A tryptophan on one of the target's helices was the landmark of this site, with a methionine and a leucine beside it and a proline-bearing loop nearby. The target was a response regulator from a Gammaproteobacteria bacterium, possibly just one domain of it.

Target sequence: MTVAAGDTKSVLIVDDDASLRQMLCWAFEDKGYYTWGAGDSASAIDAVRGLSFSFALIDYHLPDGDGLTLMQLLKSHAPRLRLVLMSGDPSTVAAALGGRNAAVTFFEKPVPVLKIDRLFLGKTQA

Starting binder, 65 residues: NNPFLKKFLKILFEIILKILKELPKEYKEAVKKGKSKGYIEAIKRKIDGVREAYKIFQKLLDLAN

The predicted pose of the binder on its target:
């Protein structure tokens, strides 16, 4: 069943809300992902250094920094990692991006797991 | 798309998260206090129910988007 051509179906979920983090892990597990939860930026960086992930879903508001900064750091450690931001406050994310960052995908909470799954596994340009 | 449905789903989401915030605390306390296996399994079944409710929630959210 796990027959992805070249990639493991794995997602790192970074959110300091332990209940939401667990729910997201369960939802992606139900979609066949291997999941790993991190509660802050430091733990997320440690996870990427020790484990291999294809995808990451990152909360913009983290206790030790913002999720956009984390996204940039994780991308430098794992250049193939595909990342999506999530936020309970989309206007703050828009302000931080300056309203013009077409390269950053983000979703307002509650995040649509089924849509994110389709995004992660769908359209790929090779 | 459907702003009423999206508002309802946000409320439902908050309820699901609130329940899940409390149940793991109950589980940890029950284990620490040495409650019966039946008591602990009842809490686990409630947690499983929240997981199923979130699955249904995600289907509804997908339809609303």
């Amino acid at each position: 069943m796990t027959v992805a051509a070249g990639d493991t179906k794995s997602v790192l979920i970074v959110d300091d809300d332990a209940s939401l983090r667990q729910m997201l892990c369960w939802a992606f597990e139900d979609k066949g992902y291997y999941t790993w939860g991190a509660g802050d930026s430091a733990s997320a960086i440690d996870a990427v250094r020790g484990l291999s992930f294809s995808f990451a879903l990152i909360d913009y508001h983290l206790p030790d920094g913002d999720g956009l900064t984390l996204m940039q750091l994780l991308k430098s450690h794992a250049p193939r990692l595909r990342l999506v931001l999530m936020s309970g406050d989309p206007s703050t994310v828009a302000a931080a991006l300056g309203g013009r960052n077409a390269a950053v995908t983000f979703f307002e909470k509650p995040v649509p797991v089924l849509k994110i799954d389709r995004l992660f596994l769908g359209k790929t340009q090779a | 798309n459907n702003p009423f449905l999206k508002k309802f789903l946000k409320i439902l989401f908050e309820i699901i998260l609130k329940i899940l915030k409390e149940l793991p605390k109950e589980y940890k306390e029950a284990v620490k206090k040495g409650k019966s296996k039946g008591y602990i399994e009842a809490i686990k079944r409630k947690i499983d129910g929240v997981r199923e409710a979130y699955k249904i929630f995600q289907k509804l959210l997908d339809l609303a988007n």

Every structure and binding outcome here came from computational prediction, and nothing was measured in an assay.

The binder presented two helices. The first lay against the target's Ser19, Leu20 and Met23, while the second ran from the target's Trp26 to its Pro110 loop and on to Arg118. Each step was made on the best design so far, the baseline.

## Step 1: L17F

Once L17F was made, the predicted interaction with the target was severely undermined. The binder's Leu17, on the first helix, had nestled against the target's Ser19, Leu20 and Met23. With phenylalanine the complex could not be modelled reliably, so there were no new contacts to read. The rigid ring may have needed more room than was available.

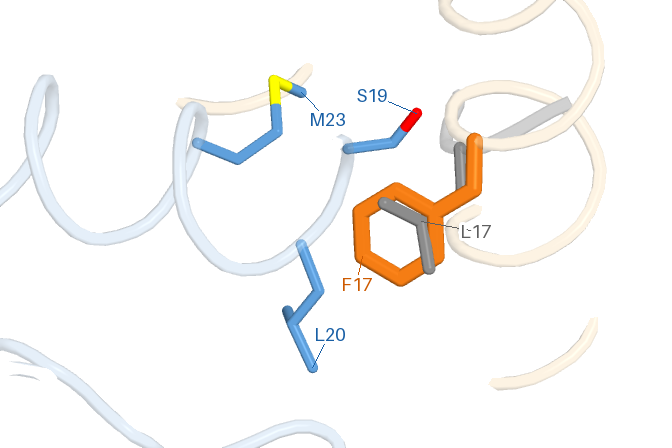
L17F beside the target's Ser19, Leu20 and Met23, with the old side chain gray, the new one orange and target residues blue. The close-ups each come from a single predicted structure, whose polar contacts are dashed; the description keeps to bonds found in a majority of the models.

## Step 2: R51V/L61Q

Introduced into the baseline, R51V/L61Q produced a large loss in predicted binding. On the binder's second helix, Arg51 had lain against the target's Trp26 and paired with Glu29 and Asp30, while Leu61 covered the target's Pro110 and Pro112. No trustworthy arrangement emerged for the mutant. Removing the charge or putting an amide against the prolines could each have been responsible.

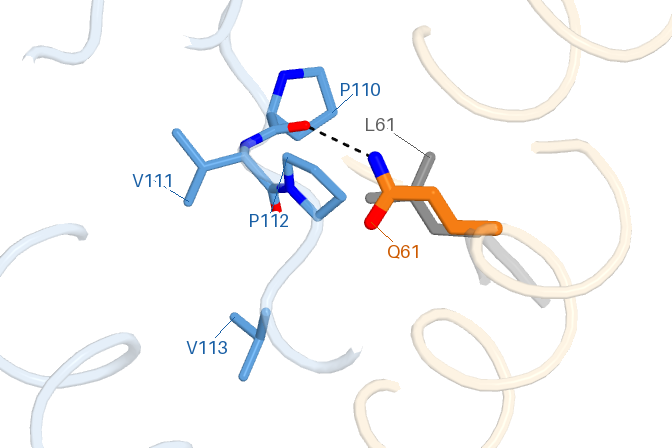
L61Q near the target's Pro110, Val111, Pro112 and Val113.

## Step 3: A64V

Relative to the baseline, A64V made the modelled interaction neither stronger nor weaker. Position 64, near the end of the binder's second helix, had no consistent contact with the target as alanine or as valine. The added methyl groups apparently had nothing to reach, and the starting design remained the baseline.

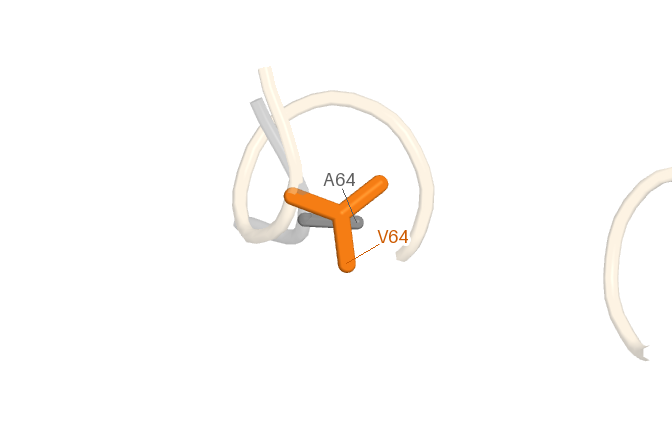
A64V, with no target residue near enough to be drawn.

## Step 4: F57W

The computed effect of F57W on affinity was beneficial. Like the phenylalanine before it, the tryptophan on the binder's second helix rested on the target's Pro110, and a broader aromatic face plausibly suited the proline ring. Elsewhere, binder Phe13 reached target Met23, binder Lys21 formed a salt bridge with target Asp17, and binder Leu61 left Pro110. Some of the gain may have come from this resettling. F57W was carried forward.

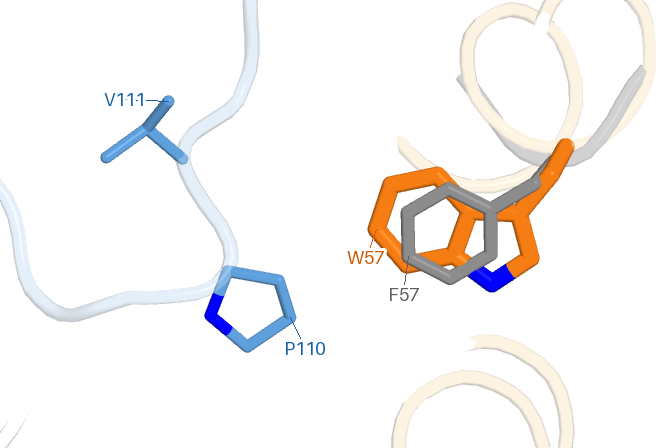
F57W beside the target's Pro110 and Val111.

## Step 5: L17M

With L17M, predicted binding suffered badly. In this baseline the binder's Leu17 touched the target's Ser19 and Leu20, and methionine extended to Met23 as well. However, binder Phe13 lost its own contact with Met23, and binder Lys21 lost the salt bridge to target Asp17. Together with the phenylalanine result, this suggested that a longer side chain here crowded its neighbours.

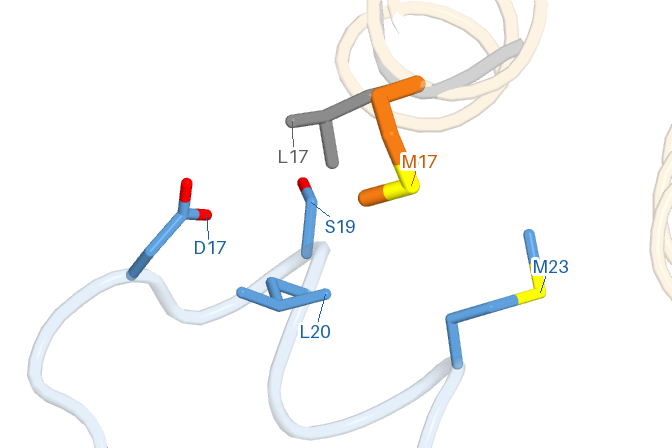
L17M among the target's Asp17, Ser19, Leu20 and Met23.

## Step 6: F13W

Once F13W was made, the modelled interaction was greatly weakened. Phe13, on the binder's first helix, had spanned the target's Leu20, Met23 and Pro110, linking the helix and loop sides of the site. Tryptophan kept Leu20 and Pro110 but missed Met23. The salt bridges from binder Lys10 to target Glu108 and from binder Lys21 to target Asp17 also went, as though the larger ring had unseated the helix.

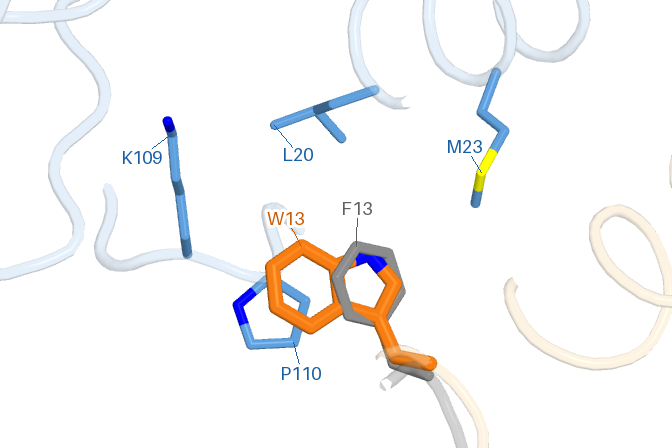
F13W with the target's Leu20, Met23, Lys109 and Pro110.

## Step 7: D62Y

Introduced into the baseline, D62Y produced no net change in predicted binding. Asp62, late in the binder's second helix, had touched the target's Leu114 and formed a salt bridge with Arg118. Tyrosine lay against both and hydrogen-bonded to the arginine, which seemed a fair exchange for the charge pair. Asp62 was retained.

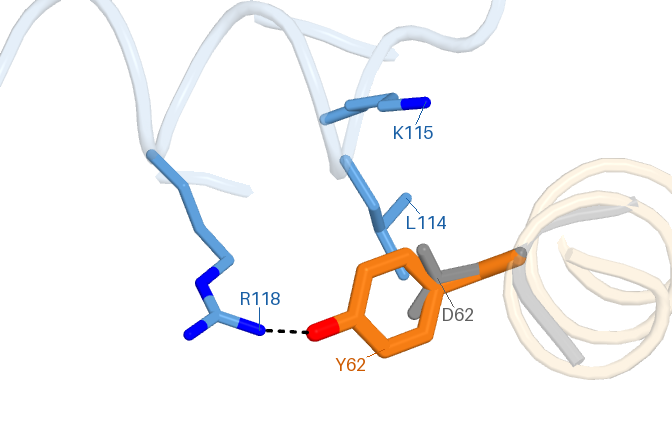
D62Y near the target's Leu114, Lys115 and Arg118.

## Step 8: D62E

Relative to the baseline, D62E made the computed interaction much weaker. Glutamate kept the charge and the contact with target Leu114, but no longer paired with target Arg118, perhaps because the extra methylene misplaced the carboxylate. A new hydrogen bond between binder Lys21 and target Ser19, involving backbone, did not compensate.

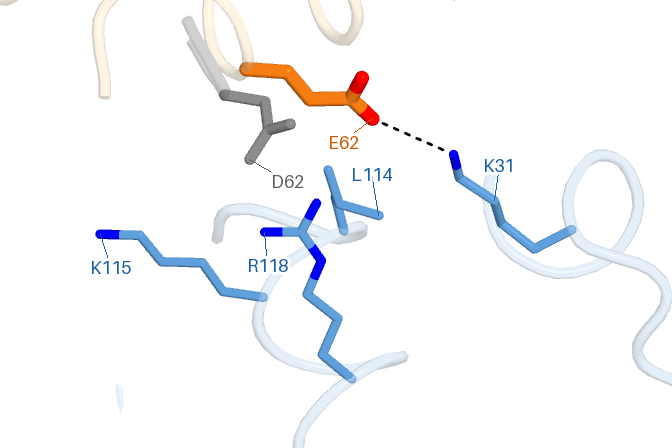
D62E with the target's Lys31, Leu114, Lys115 and Arg118.

## Step 9: D62A

The expected effect of D62A on affinity was detrimental. Alanine still touched the target's Leu114 but had nothing to offer Arg118. Across this position, the residues that engaged the arginine fared better than those that did not, although the contacts left it unexplained why glutamate cost more than alanine.

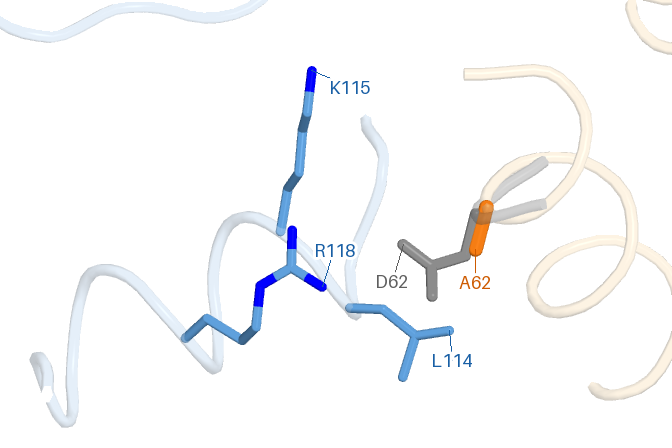
D62A beside the target's Leu114, Lys115 and Arg118.

## Step 10: Q58Y/L61Y

With Q58Y/L61Y, both on the second helix, predicted binding improved. The binder's Gln58 had touched target Val113 and hydrogen-bonded to the backbone of Val111 and Val113. Tyr58 gave up those bonds, lay against the target's Ala27, Val113 and Leu114, and hydrogen-bonded to Asp30. Binder Leu61 had touched only target Pro112, whereas Tyr61 also covered Pro110 and hydrogen-bonded to its backbone.

Tyrosine plausibly suited this region by offering a ring to nonpolar surface and a hydroxyl to polar groups at its edge. This step could not divide the credit, and both mutations entered the baseline.

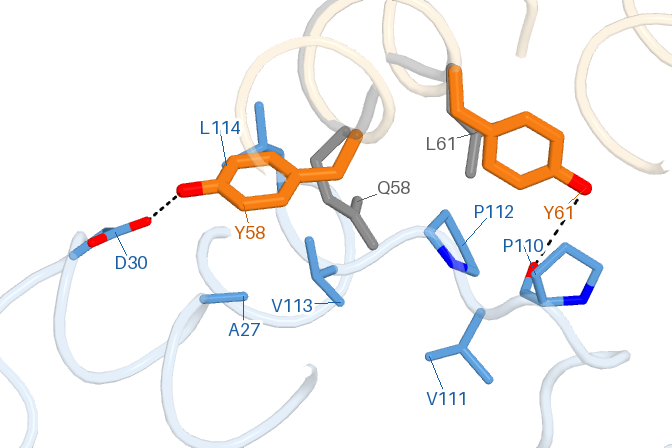
Q58Y/L61Y against the target's Ala27, Asp30 and the stretch from Pro110 to Leu114.

## Step 11: F13H

Once F13H was made, the predicted interaction was sharply undermined. The smaller, more polar histidine held the target's Pro110 but lost Leu20 and Met23, presumably a poor match for those greasy side chains. The binder's Leu20 and Lys21 also left target Ser19, and its Tyr58 lost the bond to target Asp30. New contacts from binder Tyr58, Asp62 and Asn65 around the target's loop did not make up the difference.

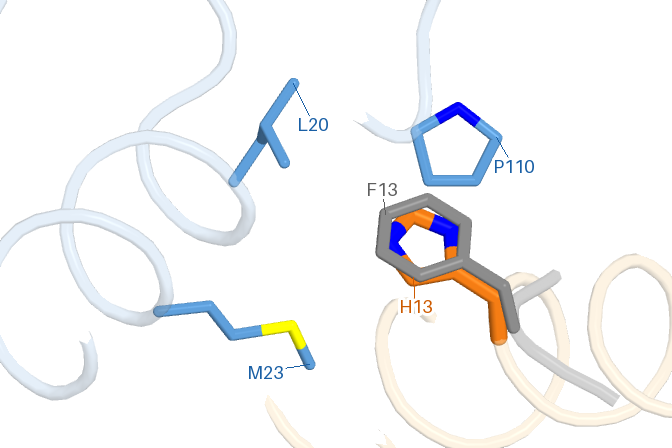
F13H with the target's Leu20, Met23 and Pro110.

## Step 12: I47F/R51Y

Introduced into the baseline, I47F/R51Y produced a loss in modelled binding. On the binder's second helix, Ile47 had sat against the target's Trp26, which Phe47 only grazed. Tyr51 kept the Trp26 contact and hydrogen-bonded to target Asp30, but lacked arginine's salt bridges to Glu29 and Asp30. Binder Ile16 also left target Met23. Poorer packing, lost charge or both could have been the cause.

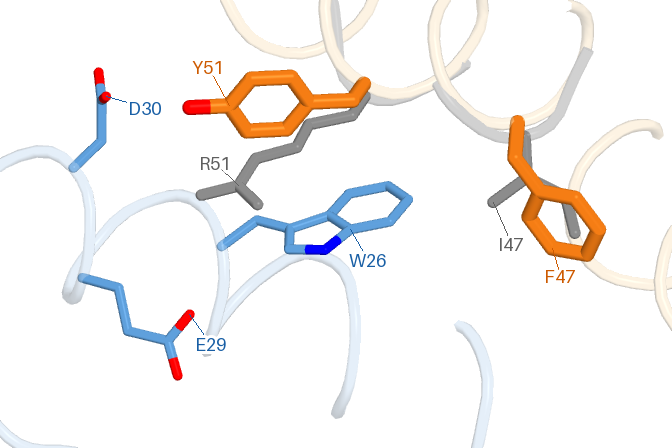
I47F/R51Y around the target's Trp26, Glu29 and Asp30.

## Step 13: Y54Q

Relative to the baseline, Y54Q made the predicted interaction far weaker. Tyr54, in the middle of the second helix's binding face, had covered the target's Met23 and Ala27. Glutamine touched Met23 and Trp26 instead, and a flexible amide was probably a poor cover for this nonpolar patch. In the wider rearrangement, binder Ile47 left target Trp26 and binder Lys21 left target Asp17, although binder Asp62 gained a salt bridge to target Lys31.

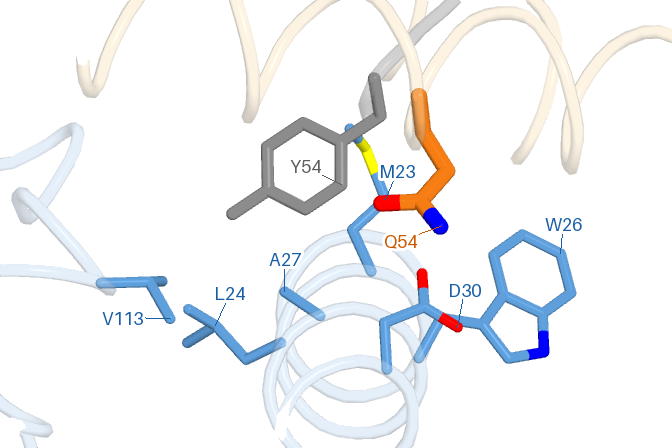
Y54Q among the target's Met23, Leu24, Trp26, Ala27, Asp30 and Val113.

## Step 14: P24T

The computed effect of P24T on affinity was favorable. Pro24, on the binder's first helix, had made no lasting contact with the target, and threonine merely brushed the target's Ser19, too little to explain the gain. Replacing proline restored a backbone NH and may have eased the local helix geometry. P24T joined the baseline.

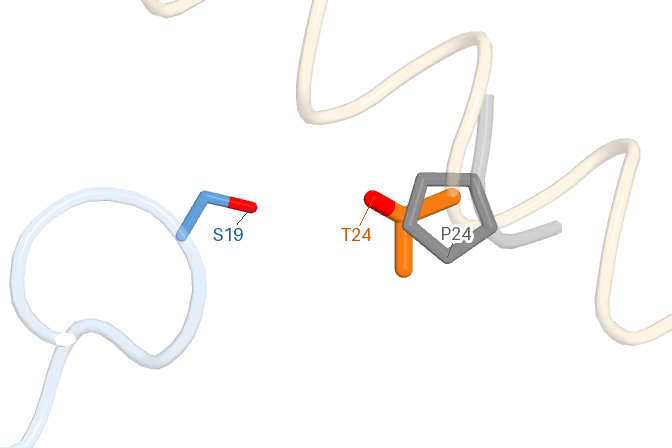
P24T near the target's Ser19.

## Step 15: L17V

With L17V, predicted binding was essentially unaffected. Valine gave up the leucine's contact with the target's Ser19 but kept those with its Leu20 and Met23. Given the phenylalanine and methionine results, the position seemed to accept a compact, branched side chain more readily than a longer or bulkier one. The binder kept Leu17.

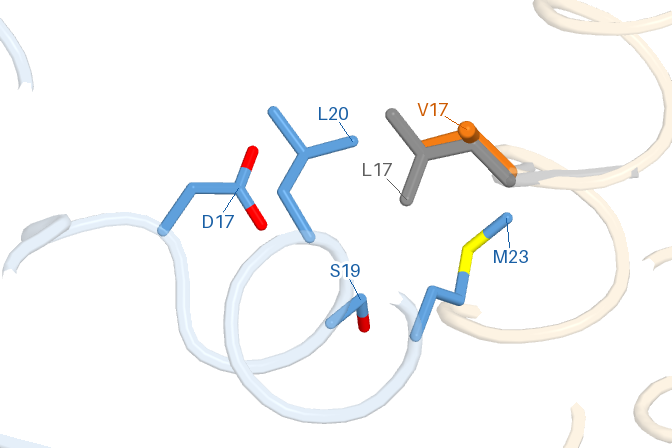
L17V beside the target's Asp17, Ser19, Leu20 and Met23.

## Step 16: L20N

Once L20N was made, the modelled interaction was preserved at about the baseline level. The binder's Leu20, on the first helix, had touched the target's Ser19, Met23 and Trp26. Asparagine stayed against Met23 and Trp26 and hydrogen-bonded to the target's Gln22 and the backbone of Ser19. Those polar partners probably offset the reduced hydrophobicity, but the mutation was not adopted.

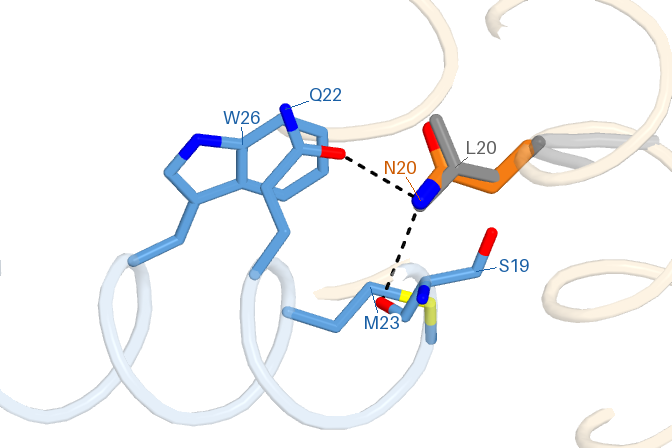
L20N with the target's Ser19, Gln22, Met23 and Trp26.

## Step 17: Y61V

Introduced into the baseline, Y61V produced no appreciable change in predicted binding. Valine kept the contact with the target's Pro112 but lost both the packing and the backbone hydrogen bond at Pro110. These were apparently dispensable, which pointed to Tyr58 as the likelier source of the gain in step 10, though Q58Y was never tried alone. Tyr61 stayed in the binder.

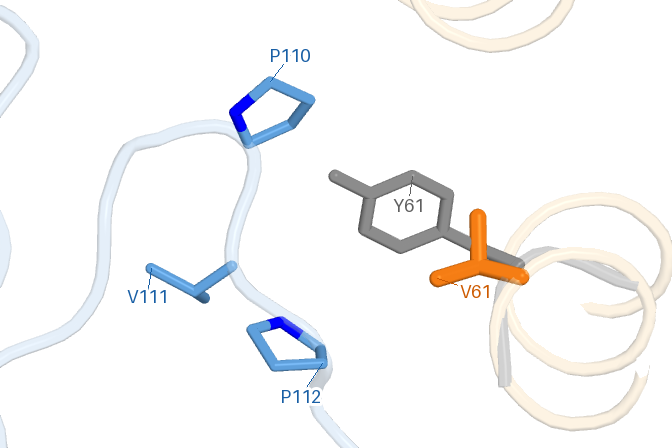
Y61V beside the target's Pro110, Val111 and Pro112.

## Step 18: F13L

Relative to the baseline, F13L made the computed interaction much weaker. Leucine reached only the target's Pro110, losing its Leu20 and Met23, and the binder shifted on the site. Binder Leu17 left target Met23 and binder Leu20 left target Trp26, while new hydrogen bonds joined binder Thr24 to target Ser19 and binder Arg51 to target Gln22. Hydrophobicity alone was apparently not enough at position 13, and the baseline stood.

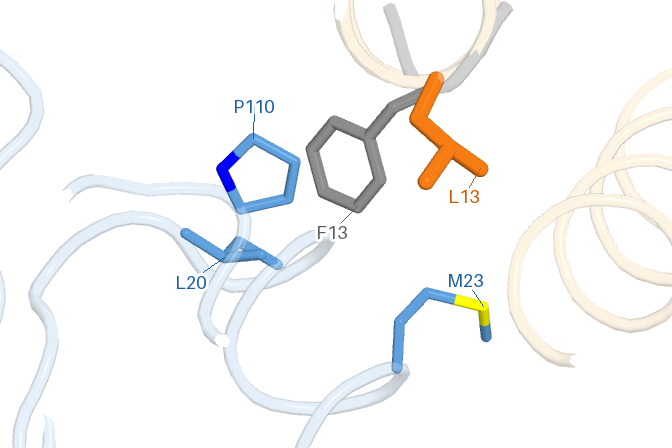
F13L with the target's Leu20, Met23 and Pro110.

## What the target wanted

The best design carried P24T/F57W/Q58Y/L61Y. Its interface was modelled with confidence, and it was predicted to bind far better than the start.

Final sequence: NNPFLKKFLKILFEIILKILKELTKEYKEAVKKGKSKGYIEAIKRKIDGVREAYKIWYKLYDLAN

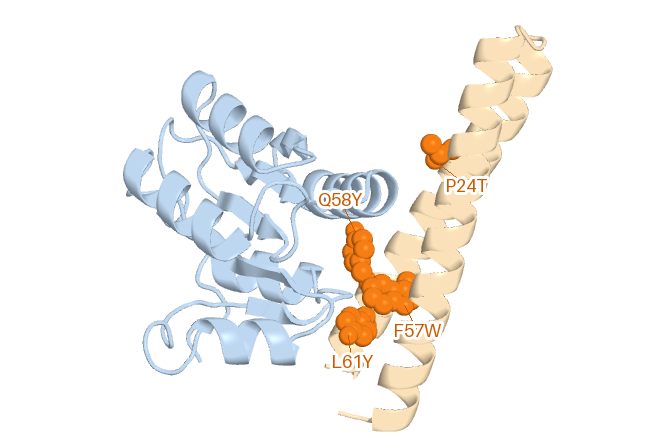
The whole final complex, with the target pale blue, the binder pale orange and the side chains that differ from the start as orange spheres.

The predictions favored an aromatic core on the binder: Phe13 spanning the target's Leu20, Met23 and Pro110, Tyr54 over Met23 and Ala27, Trp57 on Pro110, and probably Tyr58 between Ala27, Val113 and Leu114. Binder position 17 did best with leucine or valine, and threonine outperformed proline at 24.

Around that core, they favored a side chain at binder position 62 that could engage target Arg118, either aspartate or tyrosine. They also supported keeping binder Ile47 and Arg51 against target Trp26, with the arginine paired to Glu29 and Asp30, though these were only ever changed in double mutants. Binder positions 20, 61 and 64 were more forgiving, accepting asparagine, valine and valine respectively.

The binder changes to avoid, by these predictions, were a larger, more polar or aliphatic replacement for Phe13, a longer or bulkier residue at 17, glutamine in place of Tyr54, and glutamate or alanine at 62.